Designing a nanobody against RecX from the DPANN group

The surface that this nanobody came to cover on the regulatory protein RecX was mostly helical, with an adjoining loop. It mixed aromatic side chains with acidic, basic and uncharged polar ones.

Target sequence: MKPKSLLEIADFYRKLGYRGTRLREAIQQDEDYQDILKKRAIELKNKFKITPDEKKRYVLSLDDDYEILAKCKQLEKMNLTKEDTEFIEFIKTQLEFDYRKGMIDRVNQLLKKYGK

Starting nanobody (VHH): QVQLVESGGGLVQPGGSLRLSCAASGFTFSEHMMSWVRQAPGEGFEWVSSILRSGLIFDGDSAKGRFTTSRDDAKNTLYLQMSNLQPEDTGVYYCATRSGEGTRGGYTSWGQGTQVTVSS

Modelled complex:
């Protein structure tokens, strides 16, 4: 028997007419949905080597957030210009403040600049 | 001690414009990035824009195409020029920076905020 996916669980509630806030609240109370999210978070934490202190500091609510943080940590080990260092600190500030849009592309551009 | 004081808020009709200012003191303004953050009634904080010490600007979705962020390092002042304001832009606008240790919402220092109300 195949396990339910996040999409399948959300679609179940949508077919019952749940939308917006009602949908979000129903999903938050759905034990299978929350269990899948927990397992994904553990997998991402392990994949990107996120420490317990980092998990407390940053709002890692999207899969890309883990990758962004990991790439920032990789860049910080390099000999960066002052401007690039400030950019990394800006990105980390956005992760602390629950902002995600567009950051992965910019981090990848910096990695490419330094041969990664 | 770090002080950030926002001004320039007010009541404006939809489609109107406002220019917000943030007067900064107690740190070397030219060596820090500065940010605008807003909070609508009953909502969480929304990042509006940031300007790095280099002058490089990053805009949030709410700011793109309508708001212009600038800084004047000689006057220790951060600016937000807002145009084509809509009711959804109503909220308290804060300037913020990261000038020390410890954070609240990603910044160590926040101003008191200035109210922007867009209503007909």
């Amino acid at each position: 028997m195949k396990p339910k996916s996040l999409l399948e669980i959300a679609d179940f509630y949508r077919k019952l007419g749940y939308r917006g806030t009602r949908l979000r609240e129903a999903i938050q109370q759905d034990e299978d949905y929350q269990d899948i999210l927990k397992k994904r978070a553990i997998e991402l934490k392990n994949k990107f080597k996120i420490t317990p202190d980092e998990k407390k500091r940053y709002v890692l609510s999207l899969d890309d957030d883990y990758e962004i943080l990991a790439k920032c940590k990789q860049l910080e080990k390099m000999n960066l210009t002052k401007e690039d260092t400030e950019f990394i600190e800006f990105i980390k500030t956005q992760l602390e403040f629950d902002y995600r849009k567009g950051m992965i592309d910019r981090v990848n551009q910096l990695l490419k600049k330094y041969g990664k | 001690q770090v002080q950030l004081v926002e001004s320039g808020g007010g009541l404006v009709q939809p489609g109107g414009s406002l220019r917000l200012s943030c007067a900064a003191s107690g740190f070397t303004f030219s060596e820090h990035m500065m940010s605008w953050v807003r909070q609508a009634p009953g909502e969480g904080f929304e990042w509006v824009s940031s300007i790095l010490r280099s002058g490089l600007i990053f805009d949030g979705d709410s700011a793109k195409g309508r708001f212009t962020t600038s800084r004047d390092d000689a006057k220790n002042t951060l600016y937000l020029q807002m145009s084509n304001l809509q009711p959804e832009d109503t909220g308290v606008y804060y300037c913020a920076t990261r000038s020390g240790e410890g954070t609240r919402g990603g910044y160590t220092s926040w101003g008191q905020g200035t109210q922007v109300t867009v209503s007909s």

Every structure here was computed, and each effect on binding was judged from a model's assessment of the interface, with nothing measured. A script picked the edits, and each mutant was built on and compared with the baseline, meaning the best design so far. Numbering runs sequentially along each chain, without an antibody scheme, and residues belong to the nanobody unless marked as the target's.

The first mutant carried S50D and L52K, putting opposite charges into CDR2. The starting design had no reliable placement on RecX, so neither old residue had a known partner. Predicted affinity decreased. The mutant could not be placed reliably either, which left no contacts to explain the loss.

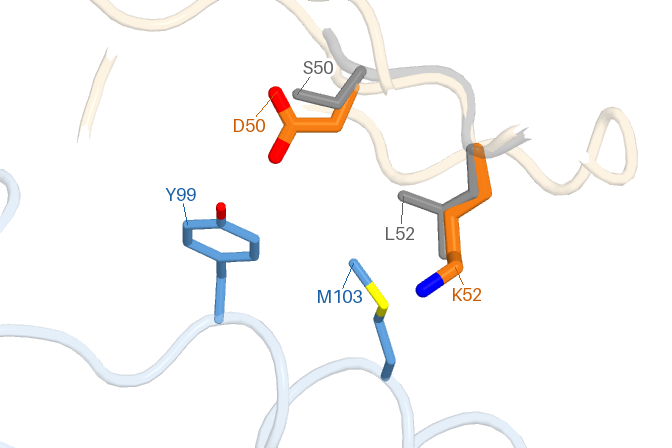
S50D and L52K near target Y99 and M103, with the old binder overlaid on the new pose, old side chains in gray, new ones in orange and target residues in blue. Throughout, dashed lines are the polar contacts of just the one model drawn; the text counts only contacts that most of the models share.

Next came S54D in CDR2 with R98Y and Y107S in CDR3, again at positions without assignable contacts. The result was a predicted loss. The edits made the nanobody more negative and relocated an aromatic ring, but with the binding mode still unresolved, neither change could be blamed.

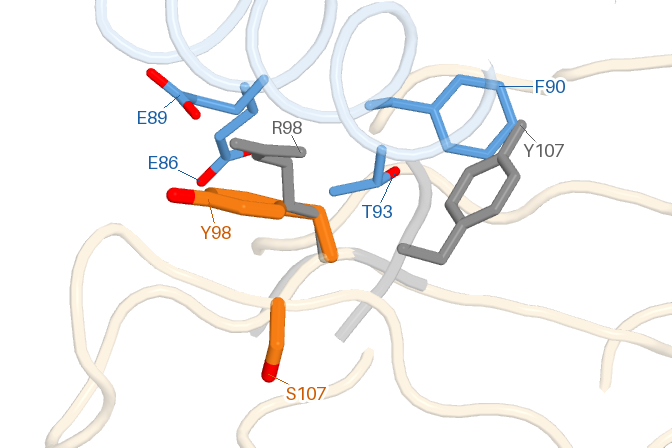
R98Y and Y107S beside target E86, E89, F90 and T93, with the old binder overlaid on the new pose.

M33I put a branched side chain into CDR1, and G106S added a small polar one to CDR3. Neither original residue had a defined partner. Predicted affinity was essentially unchanged. The complex remained uncertain, and the starting design stayed as the baseline.

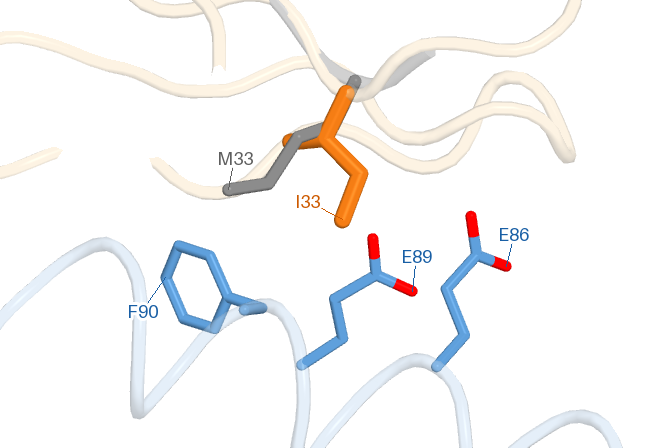
M33I beside target E86, E89 and F90, with the old binder overlaid on the new pose.

S50Q and R53N introduced amides at CDR2 positions whose contacts were likewise unknown. This pair was expected to hurt. No trustworthy arrangement of the two proteins emerged to suggest why.

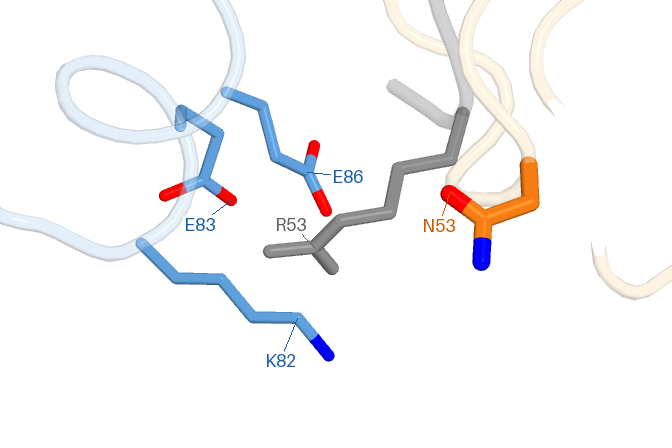
R53N with target K82, E83 and E86.

The next mutant combined M33F in CDR1, D59V in CDR2 and G105L in CDR3, all replacing residues with no established contacts. Predicted affinity increased greatly, and this became the baseline. The nanobody now had a well-defined position. F33 lay against target E86, E89, F90 and T93, with a backbone hydrogen bond to that same E86. L105 rested on target T21 and F97, while V59 only grazed target Y99. Added hydrophobic surface plausibly suited the target's exposed aromatic rings, though no single edit could take the credit.

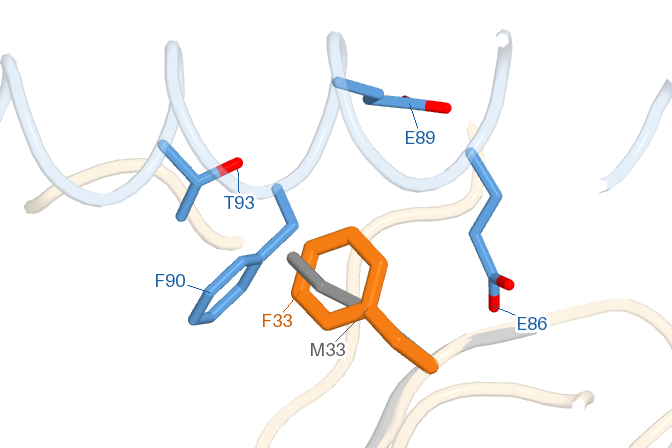
M33F among target E86, E89, F90 and T93, with the old binder overlaid on the new pose.

L52D and R53N changed neighbors in CDR2. L52 had sat against target E86, F87 and F90. R53 had touched target K82, a like charge, and target E86, with which it made a backbone hydrogen bond. The predicted loss was large, and the defined binding mode disappeared. An aspartate facing a glutamate and phenylalanine rings was a likely problem, although R53N may have contributed.

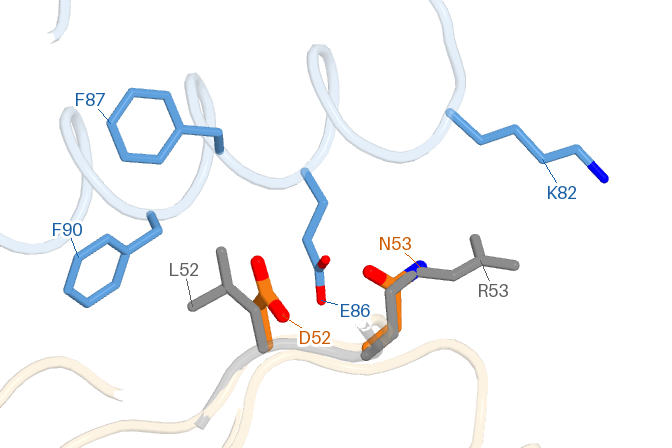
L52D and R53N near target K82, E86, F87 and F90, with the mutant overlaid on the earlier pose.

S99I and T108S altered CDR3 residues that had no consistent contact with RecX. Predicted affinity was higher, and both edits were carried forward. The new residues did not engage the target steadily either, but contacts shifted elsewhere. E101 gained a salt bridge and G102 a backbone hydrogen bond, both to target R57. R98 lost its salt bridges to target E89 and E96 and approached the like charge of target K92, while R53 stopped leaning on target K82. The effect may have come indirectly through loop shape, since this mixed exchange did not clearly explain it.

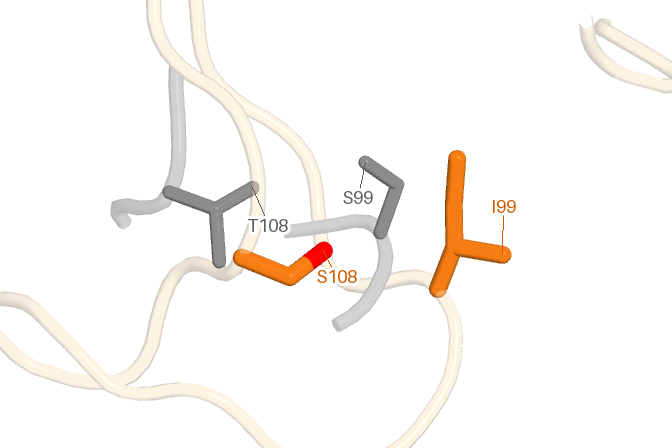
S99I and T108S, with no target residue close enough to be drawn.

S50G and R53T followed in CDR2, where S50 had touched target F90 and R53 had met target E86 through packing and a backbone hydrogen bond. The pair gave a predicted gain and joined the baseline. G50 made no lasting contact, while T53 kept the arginine's interactions with target E86 and added a side-chain hydrogen bond to it. Framework F45 reached target F97, and R98 settled against target T93 and regained its bridge to target E96, as the links from E101 and G102 to target R57 were lost. A short hydroxyl side chain seemed well matched to the glutamate, but extra room at position 50 could also have mattered.

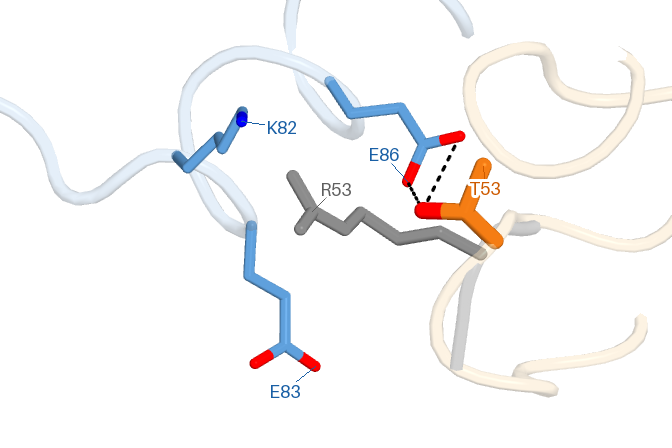
R53T with target K82, E83 and E86.

L52I and L105I exchanged leucines for their isomer. L52 had contacted target E86, F87 and F90, and L105 had contacted target F97. Predicted affinity fell sharply, and the mutant had no dependable placement. Because hydrophobicity hardly changed, shape was the likelier cause: isoleucine branches closer to the backbone, which may have spoiled the fit at either site.

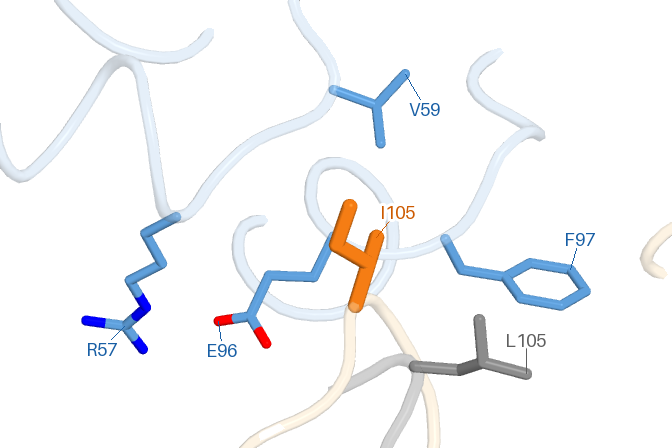
L105I with target R57, V59, E96 and F97.

Another mutant joined S35R in CDR1 to T53S and L56P in CDR2. S35 had brushed target F90, T53 had hydrogen bonded to target E86, and L56 had just reached target R106. These edits were expected to hurt badly, and the model no longer settled on a complex. Serine retained a hydroxyl, so crowding by arginine or backbone strain from proline seemed more plausible, though neither was tested alone.

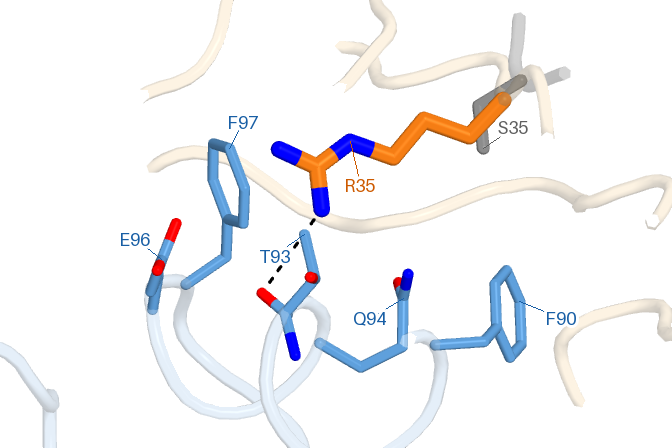
S35R with target F90, T93, Q94, E96 and F97.

R98K and L105N both lay in CDR3. R98 had bridged to target E96 and touched target T93, close to the positive target R57, while L105 had leaned on target F97. Predicted affinity was much lower. Yet K98 kept those contacts and added a salt bridge to target E89 and a hydrogen bond to target T93, and N105 still touched target F97. Elsewhere, F58 picked up target M103, and framework W47 lost its hydrogen bond to target Q94. That lost bond, or a polar amide against a phenyl ring, may have outweighed the additions. A richer set of contacts did not guarantee a better prediction.

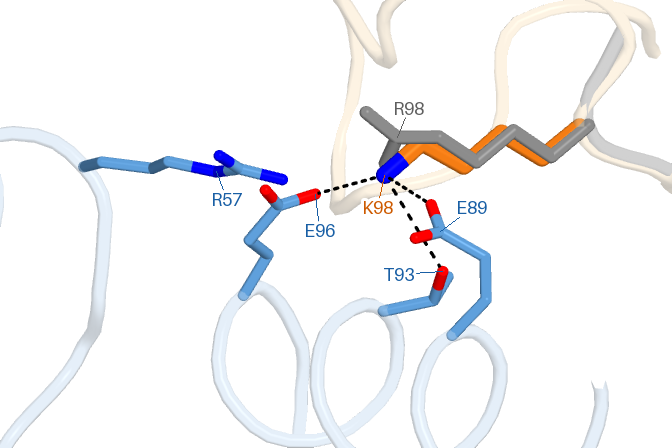
R98K near target R57, E89, T93 and E96, with the old binder overlaid on the new pose.

F33G, S35L and L105I came together. F33 had covered target E86, E89, F90 and T93, S35 had skimmed target F90, and L105 had met target F97. A large predicted loss followed, with no credible binding mode. Removing the ring at 33 probably left a gap that leucine at 35 could not fill, but L105I, shared with an earlier losing mutant, clouded that reading.

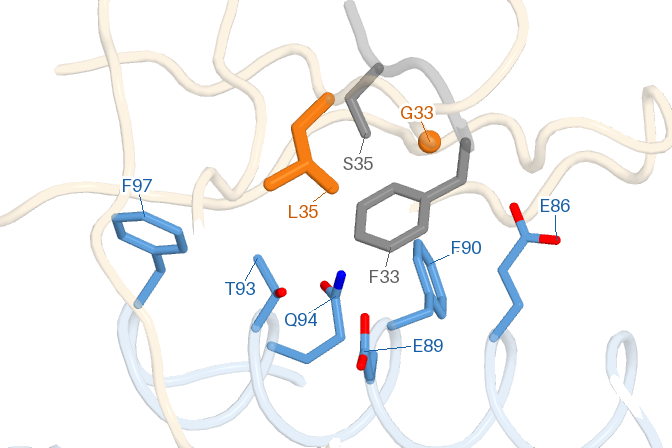
F33G and S35L with target E86, E89, F90, T93, Q94 and F97.

F33V and Y107W shrank one aromatic residue and enlarged another. F33 had lain along the target helix around F90, while Y107 in CDR3 had pressed on target T93 and F97 and hydrogen bonded to target Q94. Predicted affinity decreased steeply, and new contacts could not be assigned. Valine may have been too short, or tryptophan too bulky and unable to reproduce the tyrosine's bond.

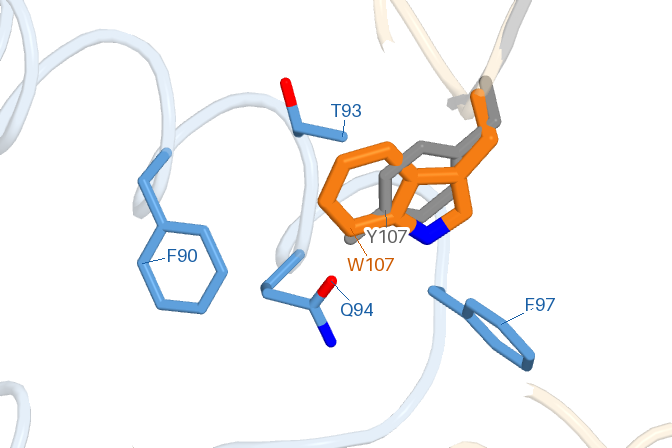
Y107W near target F90, T93, Q94 and F97, with the mutant overlaid on the earlier pose.

T53K and Y107F each replaced a hydroxyl-bearing residue, the first hydrogen bonded to target E86 and the second to target Q94. The combination was expected to hurt considerably, and the nanobody's position became uncertain. Losing those side-chain bonds was a reasonable explanation. Positive charge at 53 was a weaker one, since arginine had occupied that position in well-defined complexes.

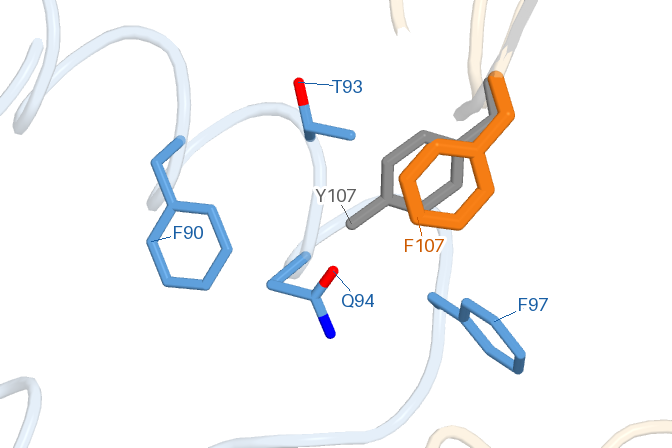
Y107F near target F90, T93, Q94 and F97, with the mutant overlaid on the earlier pose.

T53V was then paired with G106N. T53 had bonded to target E86, and G106 had made only glancing contact with target T93 and E96. Predicted affinity was far lower, with no reliable complex to inspect. Valine resembles threonine in shape but lacks its hydroxyl, which pointed to that hydrogen bond. Equally, asparagine might have crowded the interface or distorted CDR3.

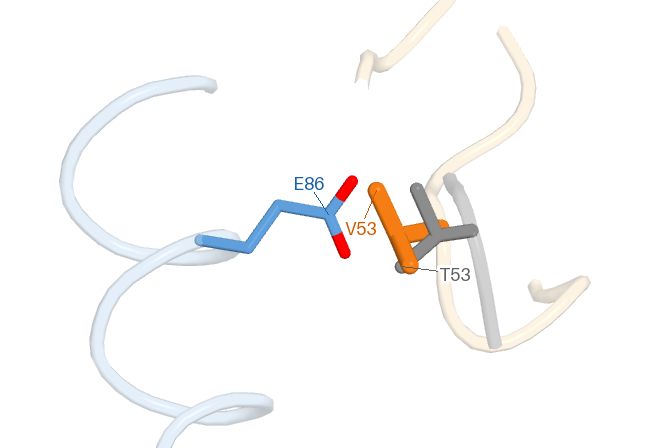
T53V beside target E86, with the mutant overlaid on the earlier pose.

F33Y added a hydroxyl to the ring that had faced target E86, E89, F90 and T93, while L105I changed the leucine on target F97. The outcome was a heavy predicted loss, and the binding mode was unresolved. The hydroxyl may have fitted poorly, but every mutant containing L105I had fared badly, so the isoleucine could have accounted for the result.

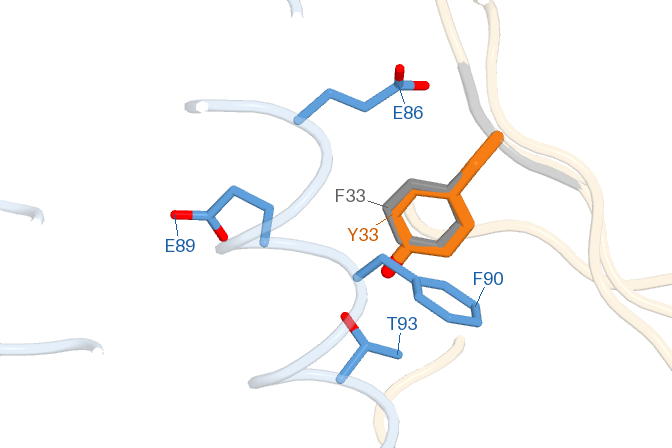
F33Y among target E86, E89, F90 and T93, with the mutant overlaid on the earlier pose.

F33L, L52Y and Y107R spanned all three CDRs. F33 and L52 had shared target E86 and F90 among their partners, and Y107 had engaged target T93, Q94 and F97. Predicted affinity dropped a long way, and no convincing placement remained. Reshaping the hydrophobic contacts while bringing a charge to the aromatic patch probably disrupted the fit, though the effects could not be separated.

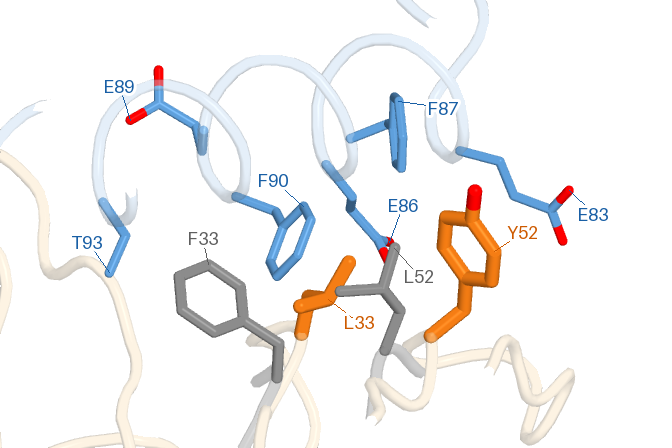
F33L and L52Y with target E83, E86, F87, E89, F90 and T93.

F58L in CDR2 came with L105G in CDR3. F58 had nestled against target F87, F90, Y99 and R106, and L105 against target F97. This was a large predicted loss. L58 kept its partners except target Y99, whereas G105 left target F97 and only brushed target E96. L56 gained contact with target F87 and W110 with target F97, and K64 moved away from the like charge of target K101. However, F33 lost target E89, and W47 lost its hydrogen bond to target Q94. Smaller side chains likely covered the aromatic patch less well, despite the rearrangement.

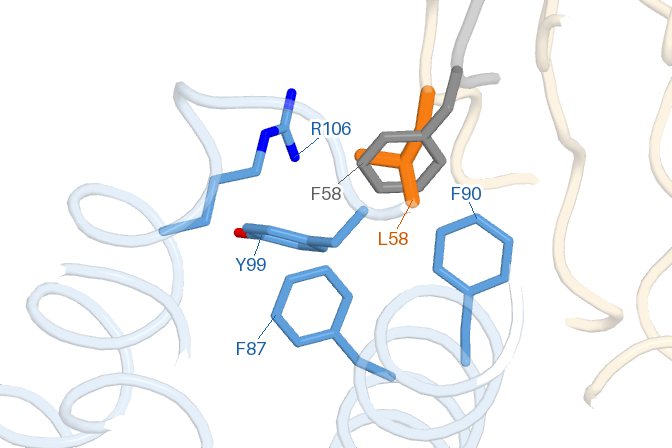
F58L with target F87, F90, Y99 and R106.

The best design overall was the baseline reached with S50G and R53T, whose predicted affinity was far higher than that of the start. It carried M33F, S50G, R53T, D59V, S99I, G105L and T108S.

Final sequence: QVQLVESGGGLVQPGGSLRLSCAASGFTFSEHFMSWVRQAPGEGFEWVSGILTSGLIFVGDSAKGRFTTSRDDAKNTLYLQMSNLQPEDTGVYYCATRIGEGTRLGYSSWGQGTQVTVSS

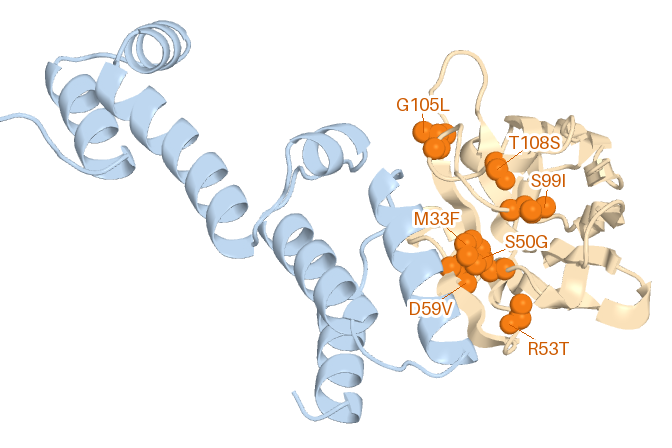
The final complex, with the target in pale blue, the nanobody in pale orange and side chains that differ from the start as orange spheres.

Taken together, the predictions favored closely fitting hydrophobic cover over target F87, F90, F97 and Y99. That meant phenylalanine at 33 and 58, leucine at 52 and 105, and tyrosine at 107, supported by framework V37, F45 and W47. Around this core they favored hydrogen bonds from T53 to target E86 and from W47 and Y107 to target Q94. Salt bridges from R98 to target E96 and from D61 to target K101 completed the modelled interface, although additional salt bridges did not reliably bring a predicted gain.

The predictions disfavored mutants that put charge at 52 or 107, shrank 33, 58 or 105, or added bulk at 35. Even conservative edits such as L105I, Y107F and T53V appeared in large predicted losses. Since every mutant contained several edits, these preferences applied most firmly to the combinations tried, and only by inference to single positions.